The target is a DUF6916 domain-containing protein from Actinomycetota.

Target sequence: MDLATATAESFAPLVGEQLALRAPTGEAFDAVLVDVTQGPPGAGRDQFALLFVGGPTPPARQGVFEVAHPSLGRLEIFLVPLGPDGRGERYEAVFG

Starting binder: SPELIEELKKELAPYVDKDGKLYLNNVVLSVAMEVLKKAGISIERVLRVMNRVLEEMANPRKKVSADEFVESIMKALQQ

Predicted structure:
Amino acid sequence: MDLATATAESFAPLVGEQLALRAPTGEAFDAVLVDVTQGPPGAGRDQFALLFVGGPTPPARQGVFEVAHPSLGRLEIFLVPLGPDGRGERYEAVFG
Amino acid sequence: SPELIEELKKELAPYVDKDGKLYLNNVVLSVAMEVLKKAGISIERVLRVMNRVLEEMANPRKKVSADEFVESIMKALQQ
Repeated sequence: MDLATATAESFAPLVGEQLALRAPTGEAFDAVLVDVTQGPPGAGRDQFALLFVGGPTPPARQGVFEVAHPSLGRLEIFLVPLGPDGRGERYEAVFG
Repeated sequence: SPELIEELKKELAPYVDKDGKLYLNNVVLSVAMEVLKKAGISIERVLRVMNRVLEEMANPRKKVSADEFVESIMKALQQ
């Protein structure tokens, strides 16, 4: 998959599924893709974001994670921790 | 190397606004990492470089200077 051309539709089928993440430090954990949100139209591109929930506390620092799923293969995705909610630690990937 | 700088600027140009700024989101980062990979830099080094840059610059919902982003990549590559 080419992340430069990915869309919300590329990830929407995976909502509810578990993915394998590996933080920049090498720490590996599973997380669930819980949401795909679309941002407002603008700047000539559609923006969207992925929300992942999972992993240990304290959260991994932001950086480029390895993200793996049978449907995607292995991708390198910039994730930013957003702090926990009732479901656990959250990570956001912003596209667009 | 001047050639790598020019290639980064060329491939990032579509994402740079009139003020010379871009978002450090996954589209832009994917483009930058691909330029480095095509230049023969190993994926492990590309990831180390990008993570160094992102520790200092990254809020993907705010714009940063494209020139500063390219300079930070080049600085991190020289370490």

Every structure and every effect on binding described here is predicted by computer, not measured.

Does p.Ala58Gly do anything to predicted binding? Yes, it strengthens it, and this mutant becomes the parent. In a binder loop, Ala58 rests against the target's Phe78 and makes a backbone hydrogen bond to its Gln62. Glycine keeps only the bond. Losing a contact does not explain a gain, but a more flexible backbone may let the loop settle better.

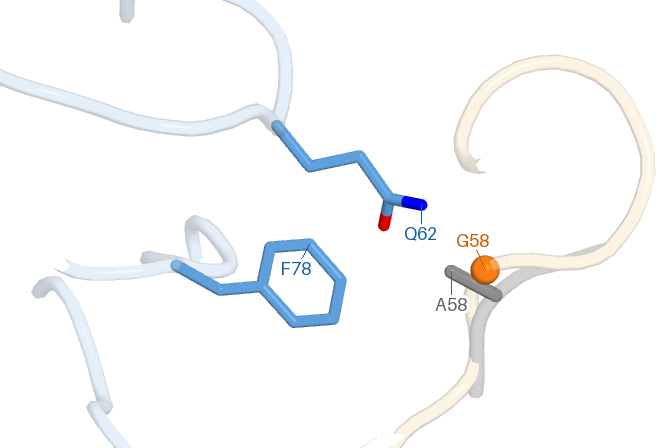
Binder edit p.Ala58Gly near target Gln62 and Phe78, with the old side chain gray, the new one orange and target residues blue. In every panel, a dashed line is a polar contact in that particular model; only those that persist from model to model count as bonds in the text.

What does p.Lys37Glu + p.Leu47Phe + p.Leu54His do to predicted affinity? It reduces it sharply. In binder helix 2, Lys37 grazes the target's Glu76, whereas the like-charged glutamate makes no steady contact. In helix 3, Phe47 packs on target Val64 and Glu76 as leucine did, and His54 stays on target Phe78 while adding a hydrogen bond to Gln62. Binder Glu55 gains a salt bridge to target Arg61, but binder Pro60 leaves Phe78. Charge repulsion, extra bulk or polarity beside the aromatic ring could each be responsible.

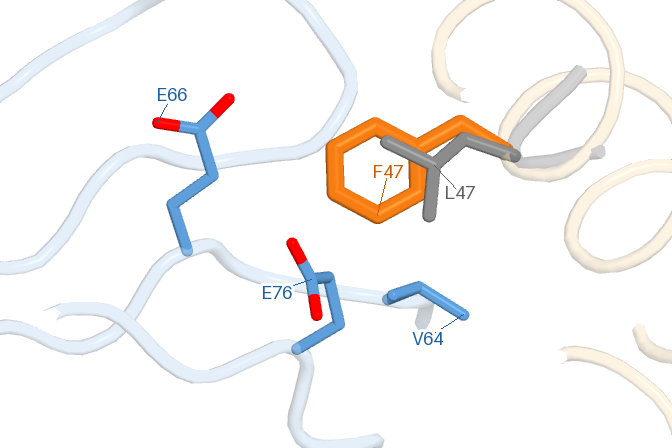
Binder edit p.Leu47Phe with target Val64, Glu66 and Glu76.

How would you describe the predicted impact of p.Glu55Asp on binding? Negligible, so the parent stays. Glu55, in binder helix 3, has no steady partner, while the shorter aspartate forms a salt bridge with the target's Arg61. Such pairs compete with water, which may be why this one earns nothing.

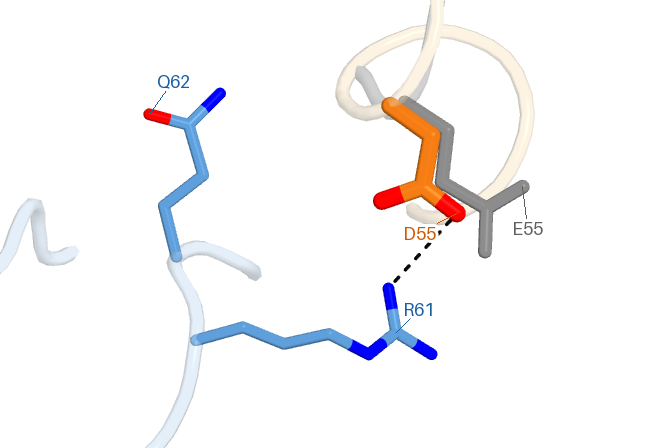
Binder edit p.Glu55Asp with target Arg61 and Gln62.

Is p.Leu24Thr deleterious to binding? No, it is predicted to be neutral. This binder loop position only brushes the target's Phe78, whether it holds leucine or the smaller, more polar threonine, so there seems little to lose.

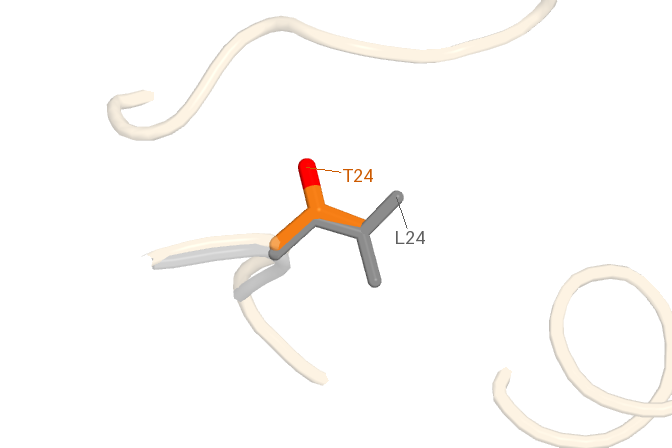
Binder edit p.Leu24Thr, with no target residue near enough to draw.

Does p.Asn26His + p.Leu54Pro + p.Pro60Arg change predicted binding at all? Yes, it weakens it greatly, and the binder can no longer be placed with confidence. In the parent, Asn26 of helix 2 packs against target Ile77, Phe78 and Phe95 and hydrogen-bonds to the backbone of Phe78 and Val94. Binder Leu54 also lies on Phe78, and the loop residue Pro60 covers target Phe78, Val80 and Val94. Histidine may not fit the asparagine's site, proline tends to break helices, and arginine brings charge to a hydrophobic patch. Any of these could do the damage.

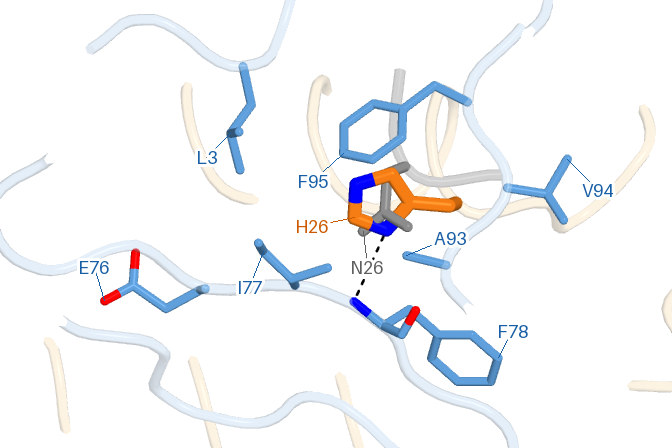
Binder edit p.Asn26His with target Leu3, Glu76, Ile77, Phe78, Ala93, Val94 and Phe95.

What does p.Tyr23Lys do to predicted affinity? It leaves it about the same. Tyr23, in a binder loop, skims the target's Gln47, and lysine finds no lasting partner. Nearby, binder Asn25 gains a hydrogen bond to the backbone of target Gly96 while binder Val27 stops packing on that residue, changes that may offset each other.

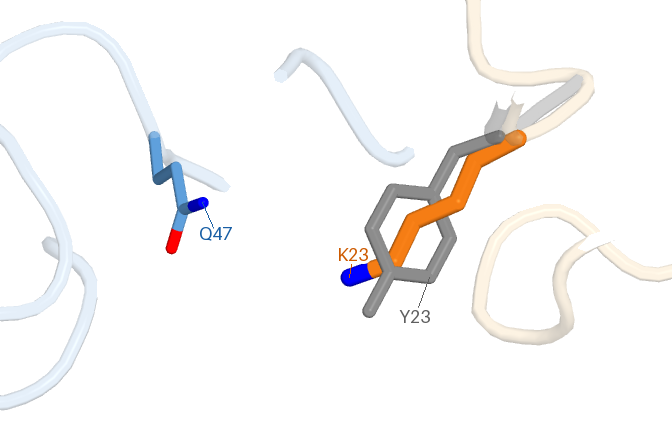
Binder edit p.Tyr23Lys with target Gln47.

What is the predicted impact of p.Val27Thr + p.Glu34Lys + p.Ala66Val on binding? Positive, and all three edits pass into the new parent. In binder helix 2, Val27 packs on target Ala4, Phe95 and Gly96. Threonine, similar in shape but bearing a hydroxyl, gives up Phe95, keeps the other two and hydrogen-bonds to the Gly96 backbone. In the same helix, Glu34 has no steady contact, but lysine forms a salt bridge with target Asp2. Position 66, in helix 4, stays off the interface.

Binder Ser30 also gains packing and a hydrogen bond to the backbone of target Ala4, and binder Asn25 bonds to the Gly96 backbone. A better polar match to both ends of the target chain plausibly explains the gain, though no edit can be credited alone.

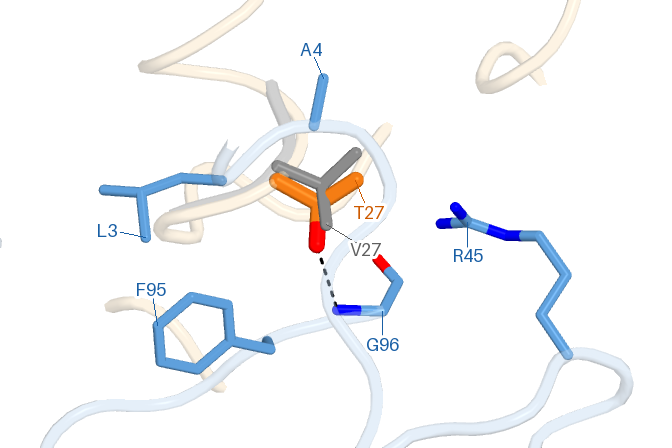
Binder edit p.Val27Thr with target Leu3, Ala4, Arg45, Phe95 and Gly96.

Is p.Glu55Asp deleterious to binding in this parent? No, the prediction is neutral. Neither acid holds a steady target contact here, so the aspartate's earlier salt bridge to target Arg61 looks unreliable.

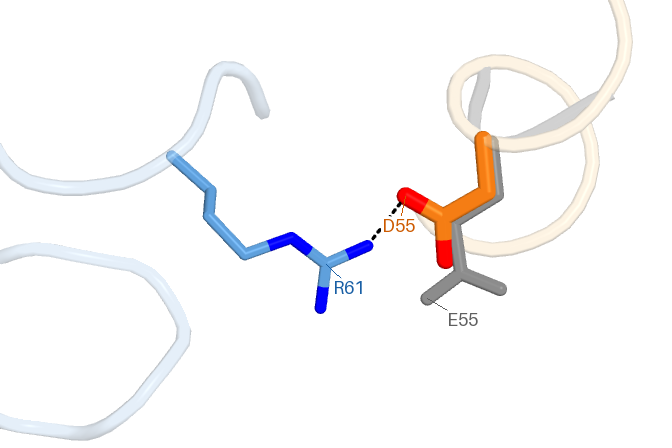
Binder edit p.Glu55Asp with target Arg61.

Does p.Val46Ile do anything to predicted binding? Not really. Isoleucine adds one carbon to a branched hydrophobic side chain in binder helix 3, and neither residue engages the target.

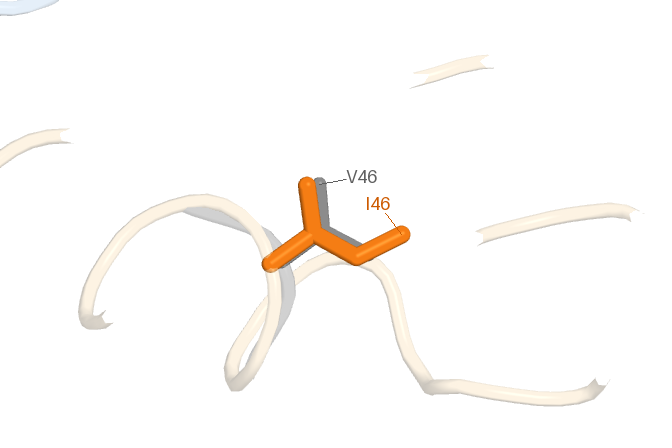
Binder edit p.Val46Ile, with no target residue close enough to show.

What does p.Lys9Arg + p.Glu55Asp + p.Glu56Lys do to predicted affinity? It leaves it essentially alone. Binder position 9, in helix 1, keeps its charge, and position 56, in helix 3, reverses it, but neither has a steady target contact before or after. Asp55 comes only into marginal contact with the target's Arg61 and Gln62.

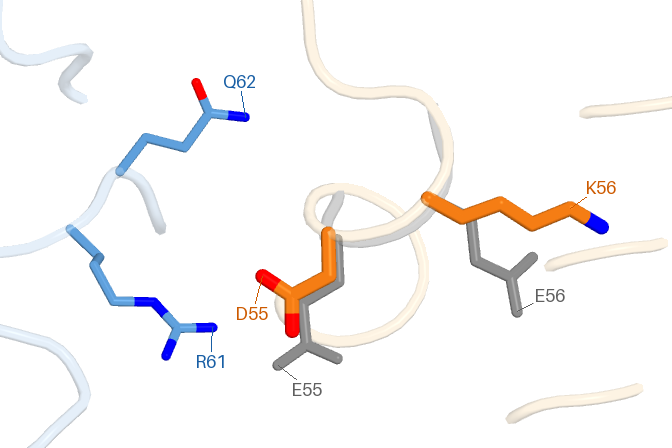
Binder edits p.Glu55Asp + p.Glu56Lys with target Arg61 and Gln62.

How would you describe the predicted impact of p.Asp67Glu on binding? Negligible. The edit lengthens an acidic side chain in binder helix 4, which has no steady hold on the target in either form.

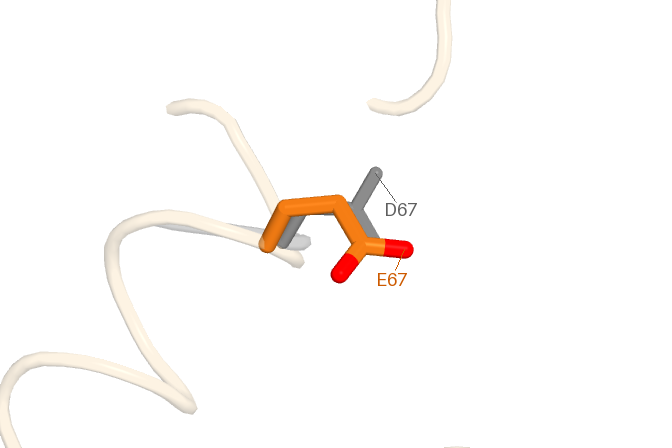
Binder edit p.Asp67Glu, with no target residue in drawing range.

Is p.Tyr15Arg + p.Asn26Gly + p.Met50Leu deleterious to binding? Yes, it is predicted to be severely so. In binder helix 1, Tyr15 packs on target Arg45, whereas arginine instead hydrogen-bonds to the backbone of target Ala4. Gly26 retains the backbone-to-backbone bond with target Val94 but loses all of the asparagine's packing and other hydrogen bonds. In helix 3, Leu50 gives up methionine's faint touch on target Val64.

Elsewhere, binder Met33 gains packing on target Glu76, but Ser30 loses its bond to target Ala4, Pro60 leaves target Val94, and the binder's own Arg61 loses its salt bridge to target Glu92. Both mutants that replace Asn26 fare far worse, which suggests an anchoring role, although each carries other edits.

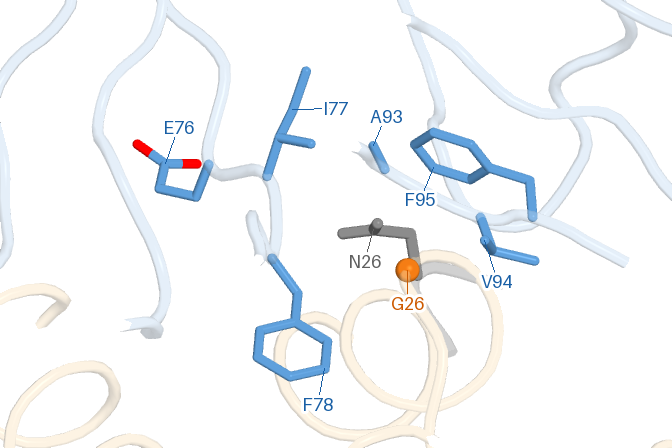
Binder edit p.Asn26Gly with target Glu76, Ile77, Phe78, Ala93, Val94 and Phe95.

Does p.Leu29Met + p.Leu54Ile + p.Gly58Asn affect predicted binding at all? Yes, it weakens it. In binder helix 2, Leu29 packs on target Phe78, while methionine only skims that ring and target Val64. Ile54 keeps Phe78 and adds target Gln62 and Gly63, but Asn58 loses glycine's backbone bond to Gln62. Binder Asn25, Asn26 and Pro60 also lose packing on target Phe95, Ile77 and Val94, respectively. The edits together seem to loosen the fit around Phe78.

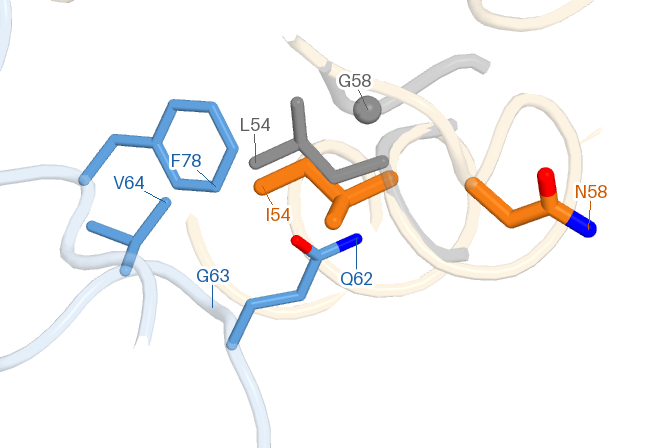
Binder edits p.Leu54Ile + p.Gly58Asn with target Gln62, Gly63, Val64 and Phe78.

What does p.Pro2Ser + p.Leu36Met + p.Val70Ile do to predicted affinity? Very little. These positions, in binder helices 1, 2 and 4, make no steady target contact with either the old or the new side chains.

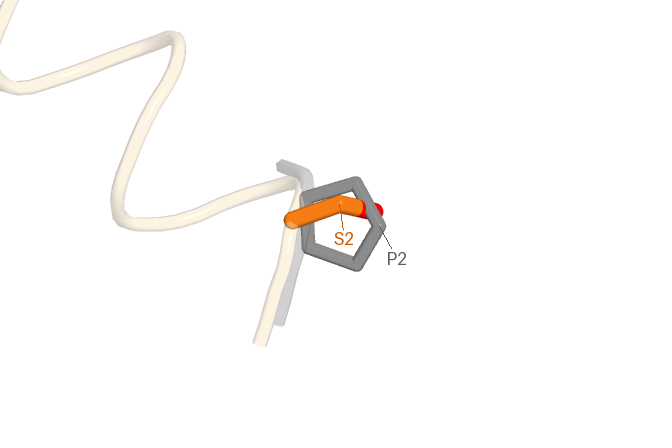
Binder edit p.Pro2Ser, with no target residue near enough to draw.

How would you describe the predicted impact of p.Leu24Thr + p.Glu55Asp + p.Lys62Val on binding? Negligible. Binder Thr24 brushes target Phe78 just as leucine does, and Asp55 finds no steady partner. Trading charge for a hydrophobic group at binder loop position 62 neither makes nor breaks a lasting contact.

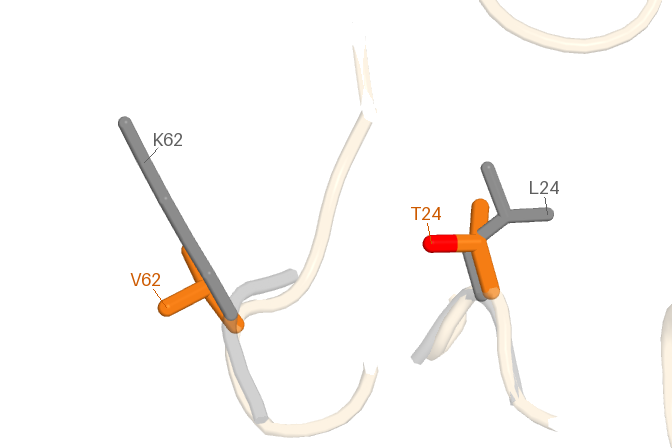
Binder edits p.Leu24Thr + p.Lys62Val, with no target residue close enough to show.

Is p.Lys9Arg + p.Leu24Thr + p.Glu55Asp deleterious to binding? No, it is predicted to be neutral, and the parent is kept. Binder Arg9 stays off the interface, and Thr24 retains the glancing contact with target Phe78. Asp55 forms its salt bridge to target Arg61, again without apparent benefit.

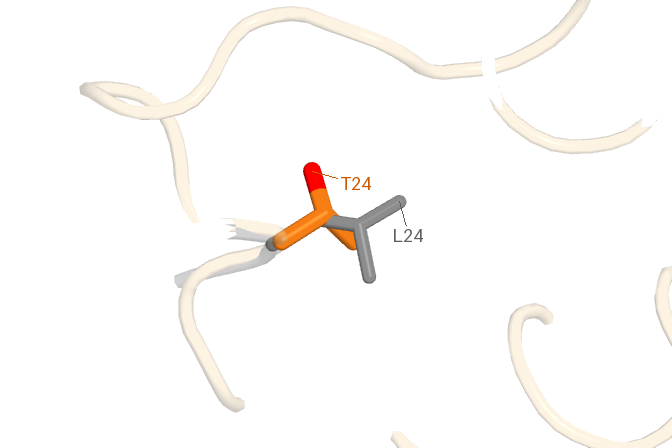
Binder edit p.Leu24Thr, with no target residue in drawing range.

The best design overall carries p.Val27Thr + p.Glu34Lys + p.Ala58Gly + p.Ala66Val. It is predicted to bind better than the starting binder, with a confidently modelled interface.

Final binder: SPELIEELKKELAPYVDKDGKLYLNNTVLSVAMKVLKKAGISIERVLRVMNRVLEEMGNPRKKVSVDEFVESIMKALQQ

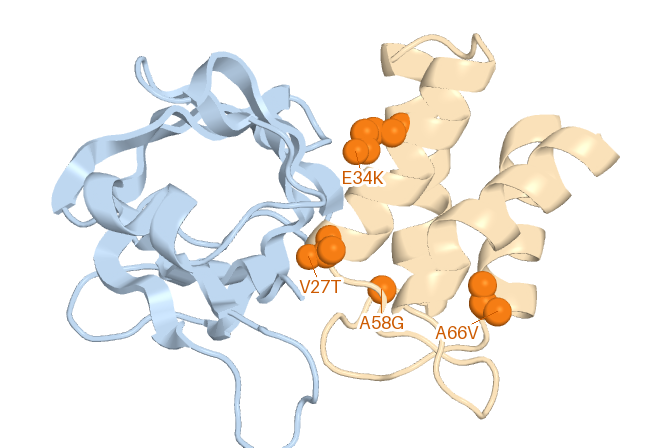
The whole final complex, with the target pale blue, the binder pale orange and side chains that differ from the start as orange spheres.

The predictions favor a binder that covers the target's hydrophobic strands and hydrogen-bonds to their backbone. Binder Asn26 appears central, its compact amide suiting the backbone at target Phe78 and Val94. Around it, nonpolar Leu29, Leu54 and Pro60 enclose Phe78, while glycine is preferred to alanine at loop position 58. Binder Leu47 and Asn51 hold target Val64, Tyr15 lies against target Arg45, and binder Arg61 pairs with target Glu92, though none of these is tested alone.

At the ends of the target chain, the predictions favor polar partners as a group: binder Asn25 and Thr27 for Gly96, Ser30 for Ala4, and a positive Lys34 for Asp2. They disfavor combinations that replace Asn26, disturb the packing around Phe78, or put an acid near target Glu76, with the blame among grouped edits unresolved. Pursuing a salt bridge from binder position 55, or editing only positions off the interface, brings no predicted gain.